A minibinder against a Flavobacteriaceae carboxypeptidase-like regulatory domain-containing protein

The target was a carboxypeptidase-like regulatory domain-containing protein from Flavobacteriaceae.

Target sequence: MKKLTLIFSLLFTGLLFSQQQGSVVGTILDKEMNNEPLLFANVQLKNTSKSIQTNFHGNFEIHDIKAGDYTLVVSYLGYETLEIPISIEEKKTTQVLSELESKKISLEDIASLQRSSEKDVDITATVDQSSRK

Starting binder sequence: SLSEDEVTFLFHEAGRRARRIIFRIRQDKKGAAEAAGDPNPGVYDSAAYRNLDKKLRIDLTLELYAKYAREAQ

Computed backbone of the complex, before any changes:
Amino acid sequence: MKKLTLIFSLLFTGLLFSQQQGSVVGTILDKEMNNEPLLFANVQLKNTSKSIQTNFHGNFEIHDIKAGDYTLVVSYLGYETLEIPISIEEKKTTQVLSELESKKISLEDIASLQRSSEKDVDITATVDQSSRK
Amino acid sequence: SLSEDEVTFLFHEAGRRARRIIFRIRQDKKGAAEAAGDPNPGVYDSAAYRNLDKKLRIDLTLELYAKYAREAQ
Repeated sequence: MKKLTLIFSLLFTGLLFSQQQGSVVGTILDKEMNNEPLLFANVQLKNTSKSIQTNFHGNFEIHDIKAGDYTLVVSYLGYETLEIPISIEEKKTTQVLSELESKKISLEDIASLQRSSEKDVDITATVDQSSRK
Repeated sequence: SLSEDEVTFLFHEAGRRARRIIFRIRQDKKGAAEAAGDPNPGVYDSAAYRNLDKKLRIDLTLELYAKYAREAQ
């Protein structure tokens, strides 16, 4: 009897929060590549822990968002970060279609990224082994 | 040497190639899992694919740069 009462109370509370929640779905495109889908772009609700990566079709979905006004922050290596203001309404899905613009990248930028992300792999040694053969 | 605009172009070309490589690997793993009767294949581990994407973009950009910097001389 106590377990059933507790389970019912938890389910009832969960329904109330779900009724105050909405979702956002959308597509991120690569402006540099004729608006082809952009995979693996990071999409985050600013100032929250909710984030996701775009899939192989450039699509993303973020669910269970308390109704209110938010900013989506879309970022990806080599692209300018985009901030998109959105409004989330109860029991509704907000649709977003946006494109990321490339940013200028130097050879030094690439070298810096390589140093920070992969200390154990030496791209120069790989090239040297190839040229020795 | 290549201009900043040319390096930027090569970086995005590397991204397209990385996407094709990752898609091919994912399709090959999906096919192998289906042939083995695996009801829950791990072919959709997005973290692994995201890490591979970053590595491929960097490595391919440097490879393309070396190739096209030689041809530009």

All structures were predicted, and the effect of each mutation was judged from computed interface scores, not measured in the laboratory.

Trial 1. Y65R was inferior by the score to the starting binder, which remained the working design. On the binder's third helix, Y65 had rested against target L107, and the arginine variant could not be placed reliably. A charged side chain was probably a poor substitute for an aromatic ring beside that leucine.

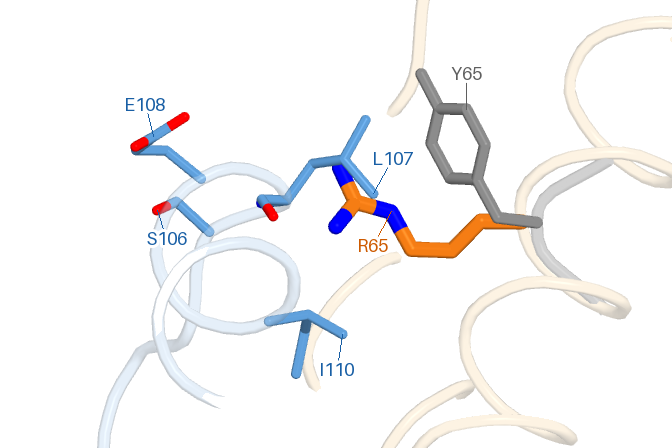
Y65R laid onto the earlier pose, with the old side chain gray, the new one orange and target S106, L107, E108 and I110 blue. Dashes in these pictures mark polar contacts in a single prediction; the text goes by what most predictions agree on, which may be fewer bonds.

Trial 2. R50S proved far superior by the score and was carried forward. The arginine, on the third helix, had only leaned on target Q53, whereas serine hydrogen-bonded to it and also met target F40. Nearby, binder Y49 gained contact with target F56 and binder R57 formed a hydrogen bond to target Y76, although binder H12 left target S102. Removing the bulky charged group may have let this helix settle against the aromatic patch.

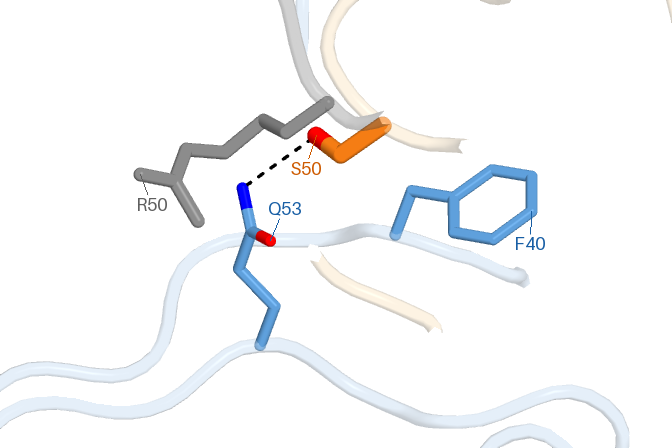
R50S beside target F40 and Q53.

Trial 3. V7F/H12N/I58A/D59L was far inferior to the working design. On the first helix, binder V7 had touched target S106, and binder H12 target E32 and Y79. On the third, I58 had lain against target L113 and Q114, which D59 only grazed at the glutamine. Crowding at position 7 or lost packing at 12 and 58 was plausible, but the binding mode was uncertain and no mutation could be singled out.

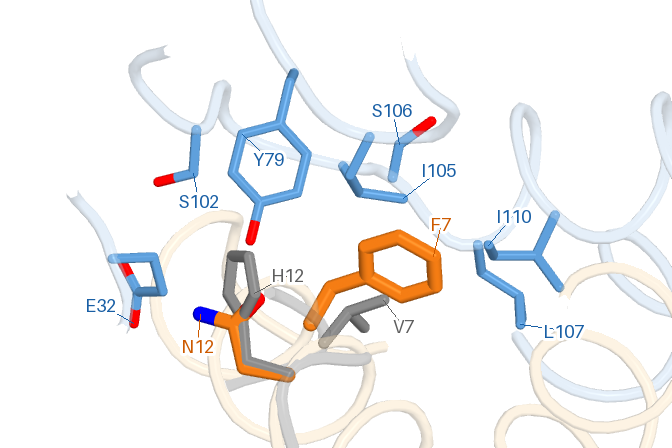
H12N and V7F on the earlier pose, among target E32, Y79, S102, S106 and L107.

Trial 4. The score rated D53M inferior. Binder D53, on the third helix, had contacted target F40 and hydrogen-bonded to target Y76. Methionine kept only the F40 contact, and binder R57 also lost its hold on target Y76. Binder H12 regained target S102, but this apparently did not make up for the lost polar contacts around the tyrosine.

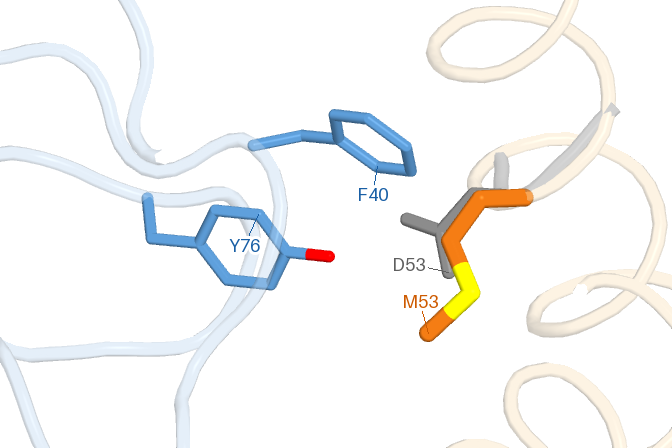
D53M near target F40 and Y76, with the old binder laid onto the new pose.

Trial 5. S1P/D5A/R19D/Q73H came out far inferior, with no dependable model of the complex. The binder's terminal residues had made no lasting contact, but on the first helix D5 had formed a salt bridge with target K104, and R19 with target E36. Binder R19 had also touched target L39 and hydrogen-bonded to the backbone of target P37. Reversing its charge beside a glutamate was a likely, though unisolated, cause.

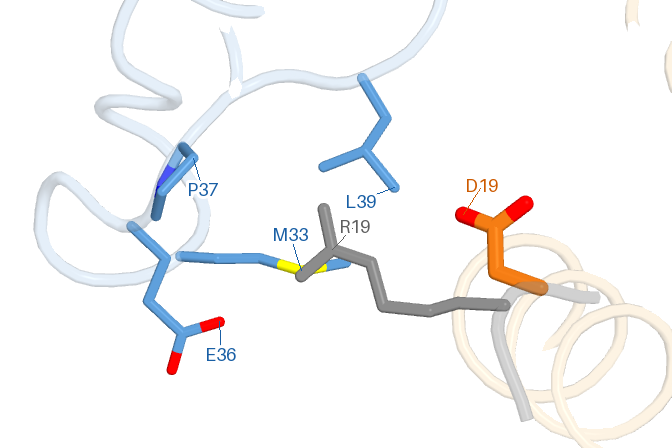
R19D on the earlier pose, near target M33, E36, P37 and L39.

Trial 6. V7M alone was far inferior by the score. The valine had sat against target S106, and with methionine there the binder found no convincing placement. The site may have had room only for a short side chain, although that modest contact did not fully explain so large a loss.

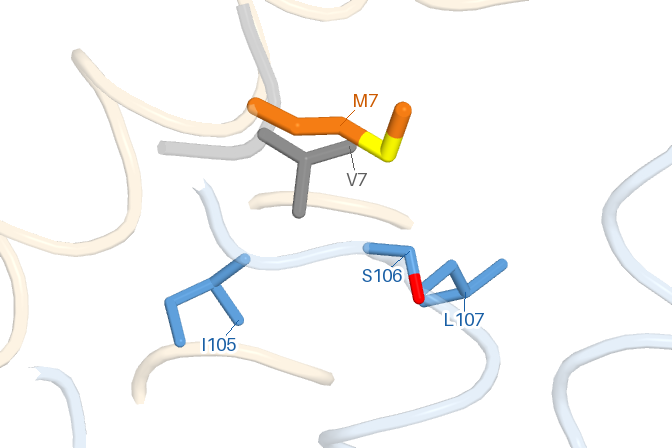
V7M on the earlier pose, beside target I105, S106 and L107.

Trial 7. V7I/S50R/N51D/D53H scored as far inferior and left the binding mode unresolved. It enlarged the valine beside target S106, removed the serine bonded to target Q53 and replaced the aspartate bonded to target Y76; binder N51 had lacked a steady partner. Undoing the gain of trial 2 probably contributed, but the effects could not be separated.

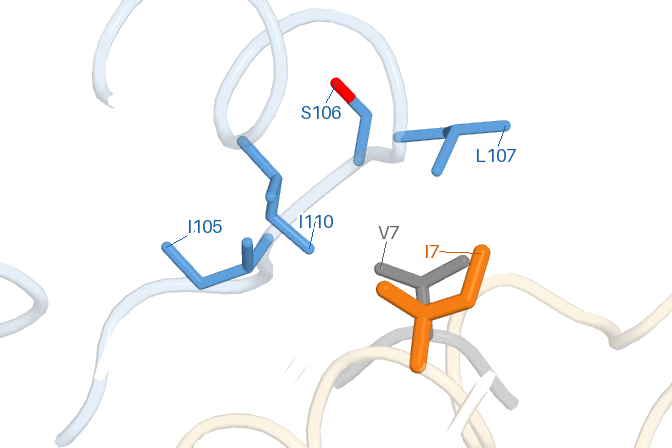
V7I with target I105, S106, L107 and I110.

Trial 8. By the score, A47P/D53M was far inferior. Binder A47 had only brushed target Q53, while binder D53 had engaged target F40 and Y76; the variant had no trustworthy placement. Because D53M alone had cost less, the proline seemed to add harm, perhaps by distorting the third helix, since it cannot donate a backbone hydrogen bond.

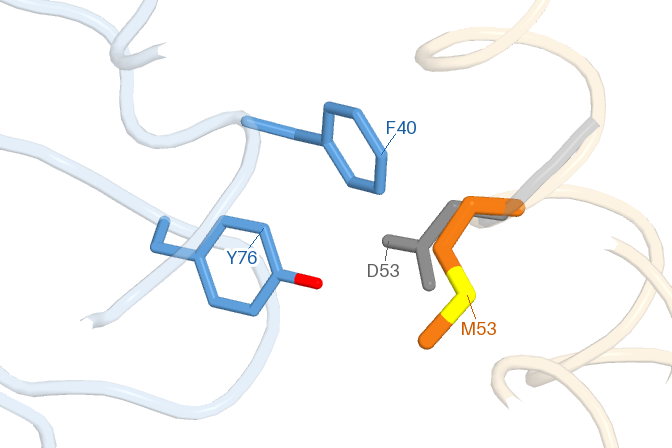
D53M on the earlier pose, next to target F40 and Y76.

Trial 9. G15Q/D59I/Y65S/Q73T was far inferior, and its contacts could not be modelled with confidence. Binder G15 and Q73 had made no regular contact, and binder D59 had scarcely reached target Q114. The clearest loss was the binder's Y65 ring against target L107, consistent with trial 1, though the other mutations may have shared the blame.

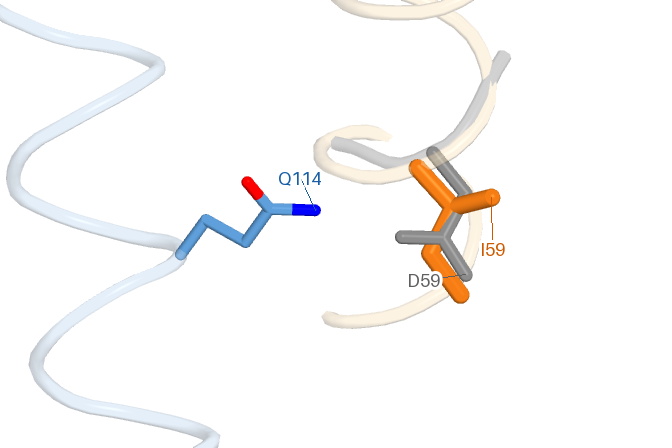
D59I on the earlier pose, near target Q114.

Trial 10. R57M gave a far inferior score. On the third helix, R57 had both lain against target Y76 and hydrogen-bonded to it, and the methionine variant had no reliable pose. Methionine cannot donate such a bond, so the binder, as it then sat, may have depended on that link.

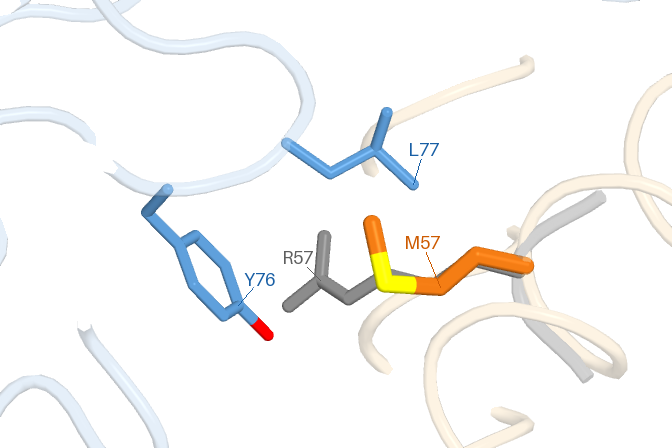
R57M on the earlier pose, beside target Y76 and L77.

Trial 11. G15L/R26Y/R57M/Y65F was superior by the score and became the working design. On the first helix, L15 reached target L77 where glycine had offered no side chain, and Y26 kept the arginine's contact with target F56. On the third, M57 met target F40 instead of Y76, and F65 covered target I110 as well as L107. The binder shifted: its V7 gained target L107, its F11 traded target G78 for L113, its H12 left target E32 and bonded to the backbone of target G78, and its E4 lost target K104. Broader hydrophobic packing in the new pose may explain why R57M was now tolerated, but no mutation could be credited alone.

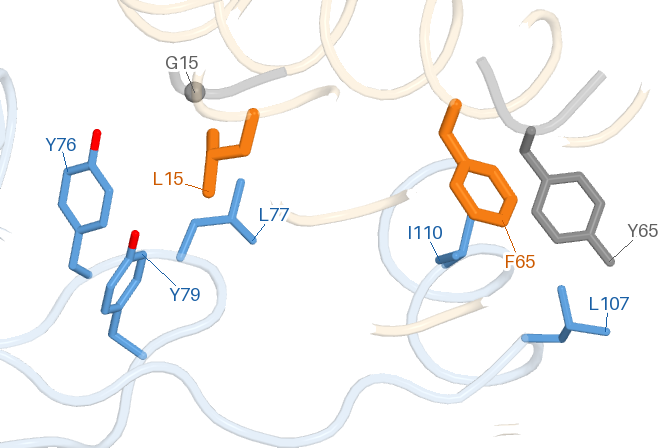
Y65F and G15L with target Y76, L77, Y79, L107 and I110, the old binder laid onto the new pose.

Trial 12. F65M was inferior to the new working design. Where phenylalanine had covered target L107 and I110, methionine merely skimmed I110, and binder V7 lost target S106. Hydrophobic character alone seemed insufficient here; a broad, rigid ring probably fitted better than a flexible chain.

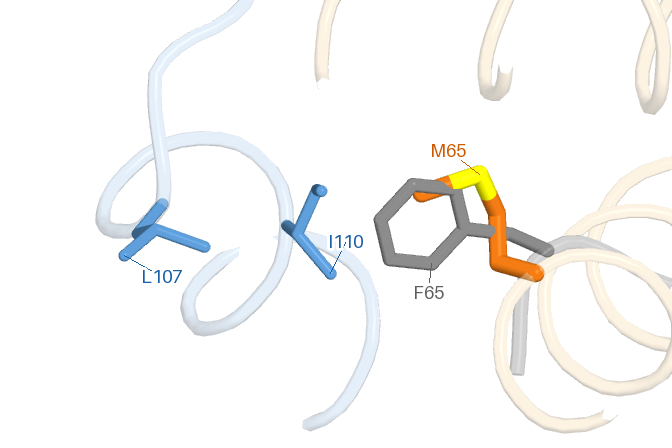
F65M beside target L107 and I110.

Trial 13. D59K was about level by the score and was not kept. The aspartate had hydrogen-bonded to target S117, whereas lysine only grazed target S117 and D120. Binder K55 lost its own bond to that serine too, suggesting that these polar contacts contributed little.

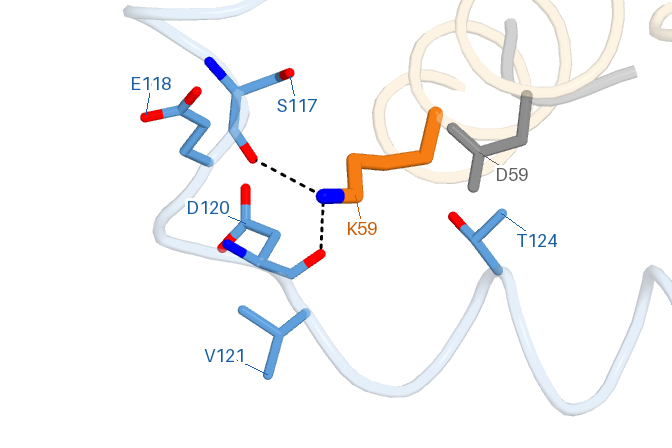
D59K with target S117, E118, D120, V121 and T124.

Trial 14. F11I/L15Y/K55D/F65Y turned out far inferior, and the pose moved. Binder F11 had nestled among target L77, I105, I110 and L113, but isoleucine reached only target G78 and I105. Binder Y15 left target L77 for L38, Y76 and a hydrogen bond to the L39 backbone. Binder D55 kept target V121 without the bond to S117, and binder Y65 kept target I110 without L107. New polar contacts, including binder D53 to target Y76, apparently could not offset the disrupted hydrophobic cluster.

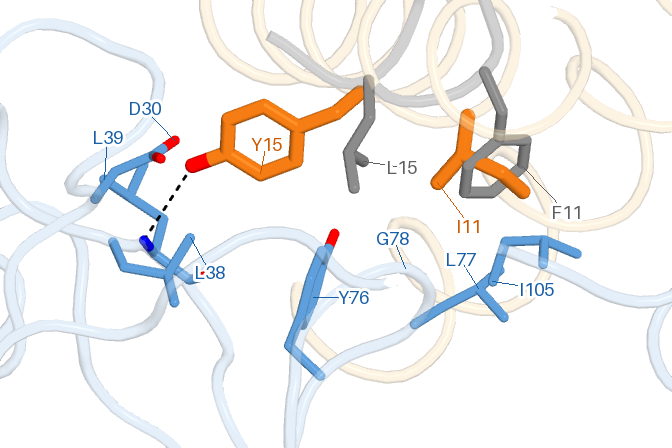
F11I and L15Y among target L38, L39, Y76, L77, G78 and I105.

Trial 15. The score placed F11I/I22V as far inferior, with no credible docking. Both mutations shrank first-helix side chains, one in the cluster around target L77 and I105 and the other against target F40. This second setback involving F11I suggested that the ring mattered, although that mutation was never tested alone.

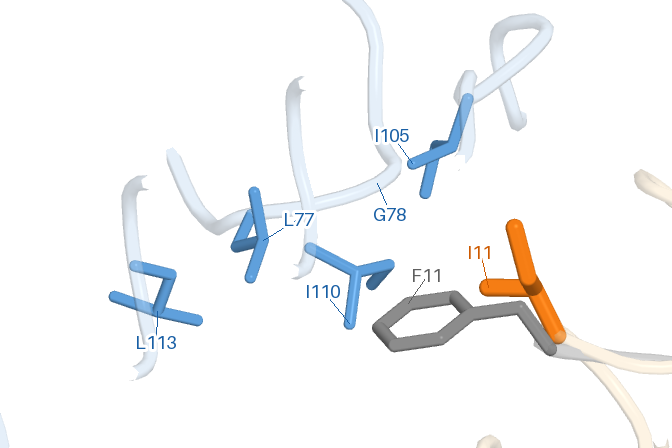
F11I with target L77, G78, I105, I110 and L113.

Trial 16. T8Y/H12N/A47V/M57I was far inferior by the score and could not be positioned with confidence. Binder T8 had hydrogen-bonded to the backbone of target I105, and binder H12 to that of target G78 and K103. Binder A47 and M57 had touched target N55 and F40, respectively. Backbone bonds demand precise reach, which tyrosine and asparagine may have lacked, though the branched replacements on the third helix could also have hurt.

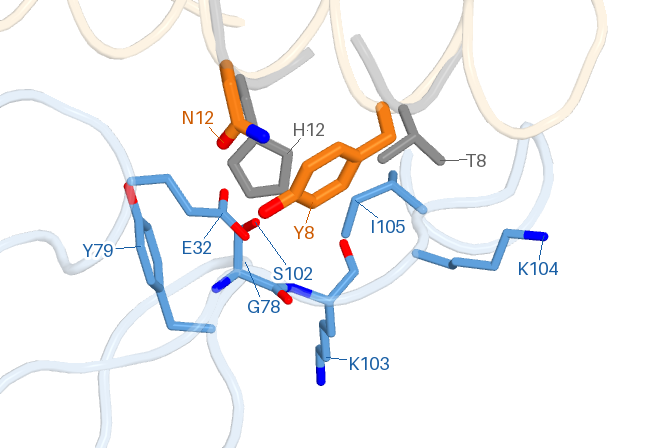
H12N and T8Y on the earlier pose, near target G78, Y79, S102, K103, K104 and I105.

Trial 17. S50M/L60I earned a superior score and was carried forward. Binder S50 had by then lost steady contact, whereas methionine spread across target F40, Q53, N55 and F56. Binder R19 and K54 gained hydrogen bonds to target Y79 and Q53, respectively, and binder D53 reached target F56, while binder K55 lost its bond to target S117. Position 60 had no steady partner before or after, so S50M was the likelier contributor, though not isolated. Arginine's earlier handicap at 50 may therefore have reflected its charged head, or the earlier pose, more than its length.

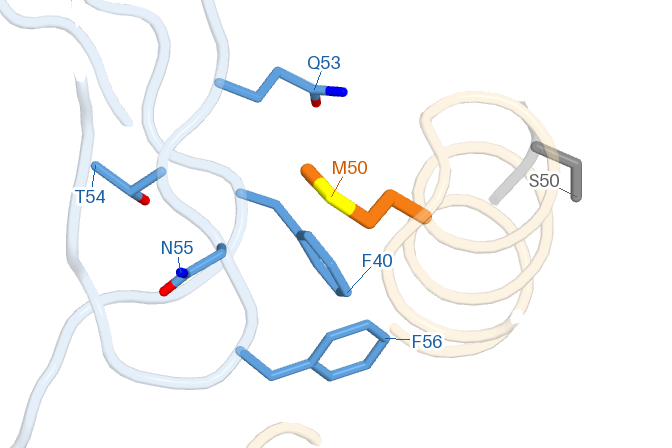
S50M with target F40, Q53, T54, N55 and F56, the old binder laid onto the new pose.

Trial 18. D5N/T8K/K54H/L62I was far inferior, leaving no well-defined complex. Binder D5 had hardly touched target K104, but binder T8 had lain against it while bonding to the backbone of target I105, so a lysine there may have brought repulsion. Binder K54 had engaged target F40 and Q53, and binder L62 target L113 and Q114, so other explanations remained open.

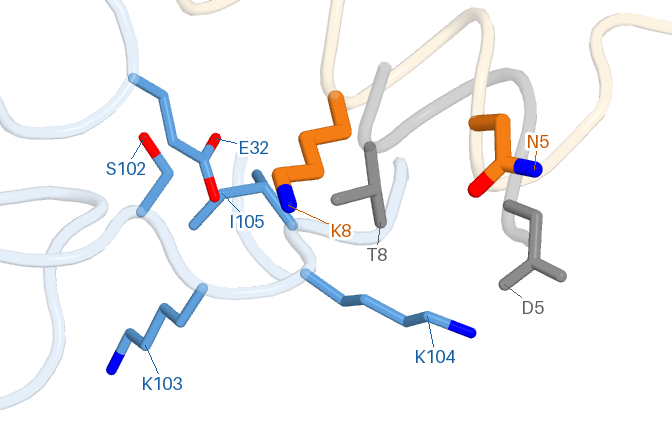
T8K and D5N near target E32, S102, K103, K104 and I105.

The best design overall came from trial 17 and carried G15L/R26Y/R50M/R57M/L60I/Y65F relative to the start. It was far superior to the starting binder by the score, and its interface was predicted with confidence.

Final binder sequence: SLSEDEVTFLFHEALRRARRIIFRIYQDKKGAAEAAGDPNPGVYDSAAYMNLDKKLMIDITLELFAKYAREAQ

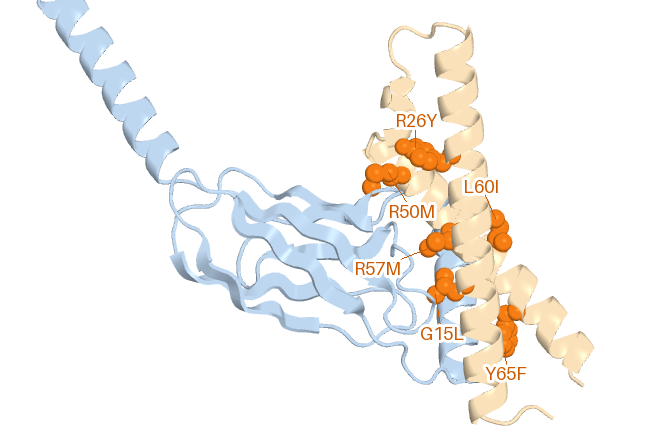
The whole final complex, with the target pale blue, the binder pale orange and side chains that differ from the start as orange spheres.

The predictions favored a binder whose first and third helices covered two hydrophobic areas. The aliphatic area, target L77, I105, L107, I110 and L113, was best served by phenylalanines at binder positions 11 and 65, a small valine at 7, and nonpolar L15, I58 and L62. The aromatic area, target F40 and F56, took binder I22, F23 and Y26 with methionines at 50 and 57. Several of these preferences rested on grouped mutations or on contacts alone.

Among polar residues, the best model kept binder T8 and H12 hydrogen-bonded to the target backbone, and positive charges at binder R16, R19 and R20 facing target D30 and E36. Binder N51 and K54 bonded to target Q53, while binder position 59 tolerated either charge.

The predictions argued against arginine at binder position 50, arginine or methionine in place of the ring at 65, and a longer side chain at 7. Less directly, they disfavored shrinking F11, replacing T8 or H12, an acid at 19 and proline at 47. They also penalized giving up the hydrogen bonds from binder D53 or R57 to target Y76 in isolation; methionine at 57 was favored only alongside other mutations, in a shifted pose with broader hydrophobic packing.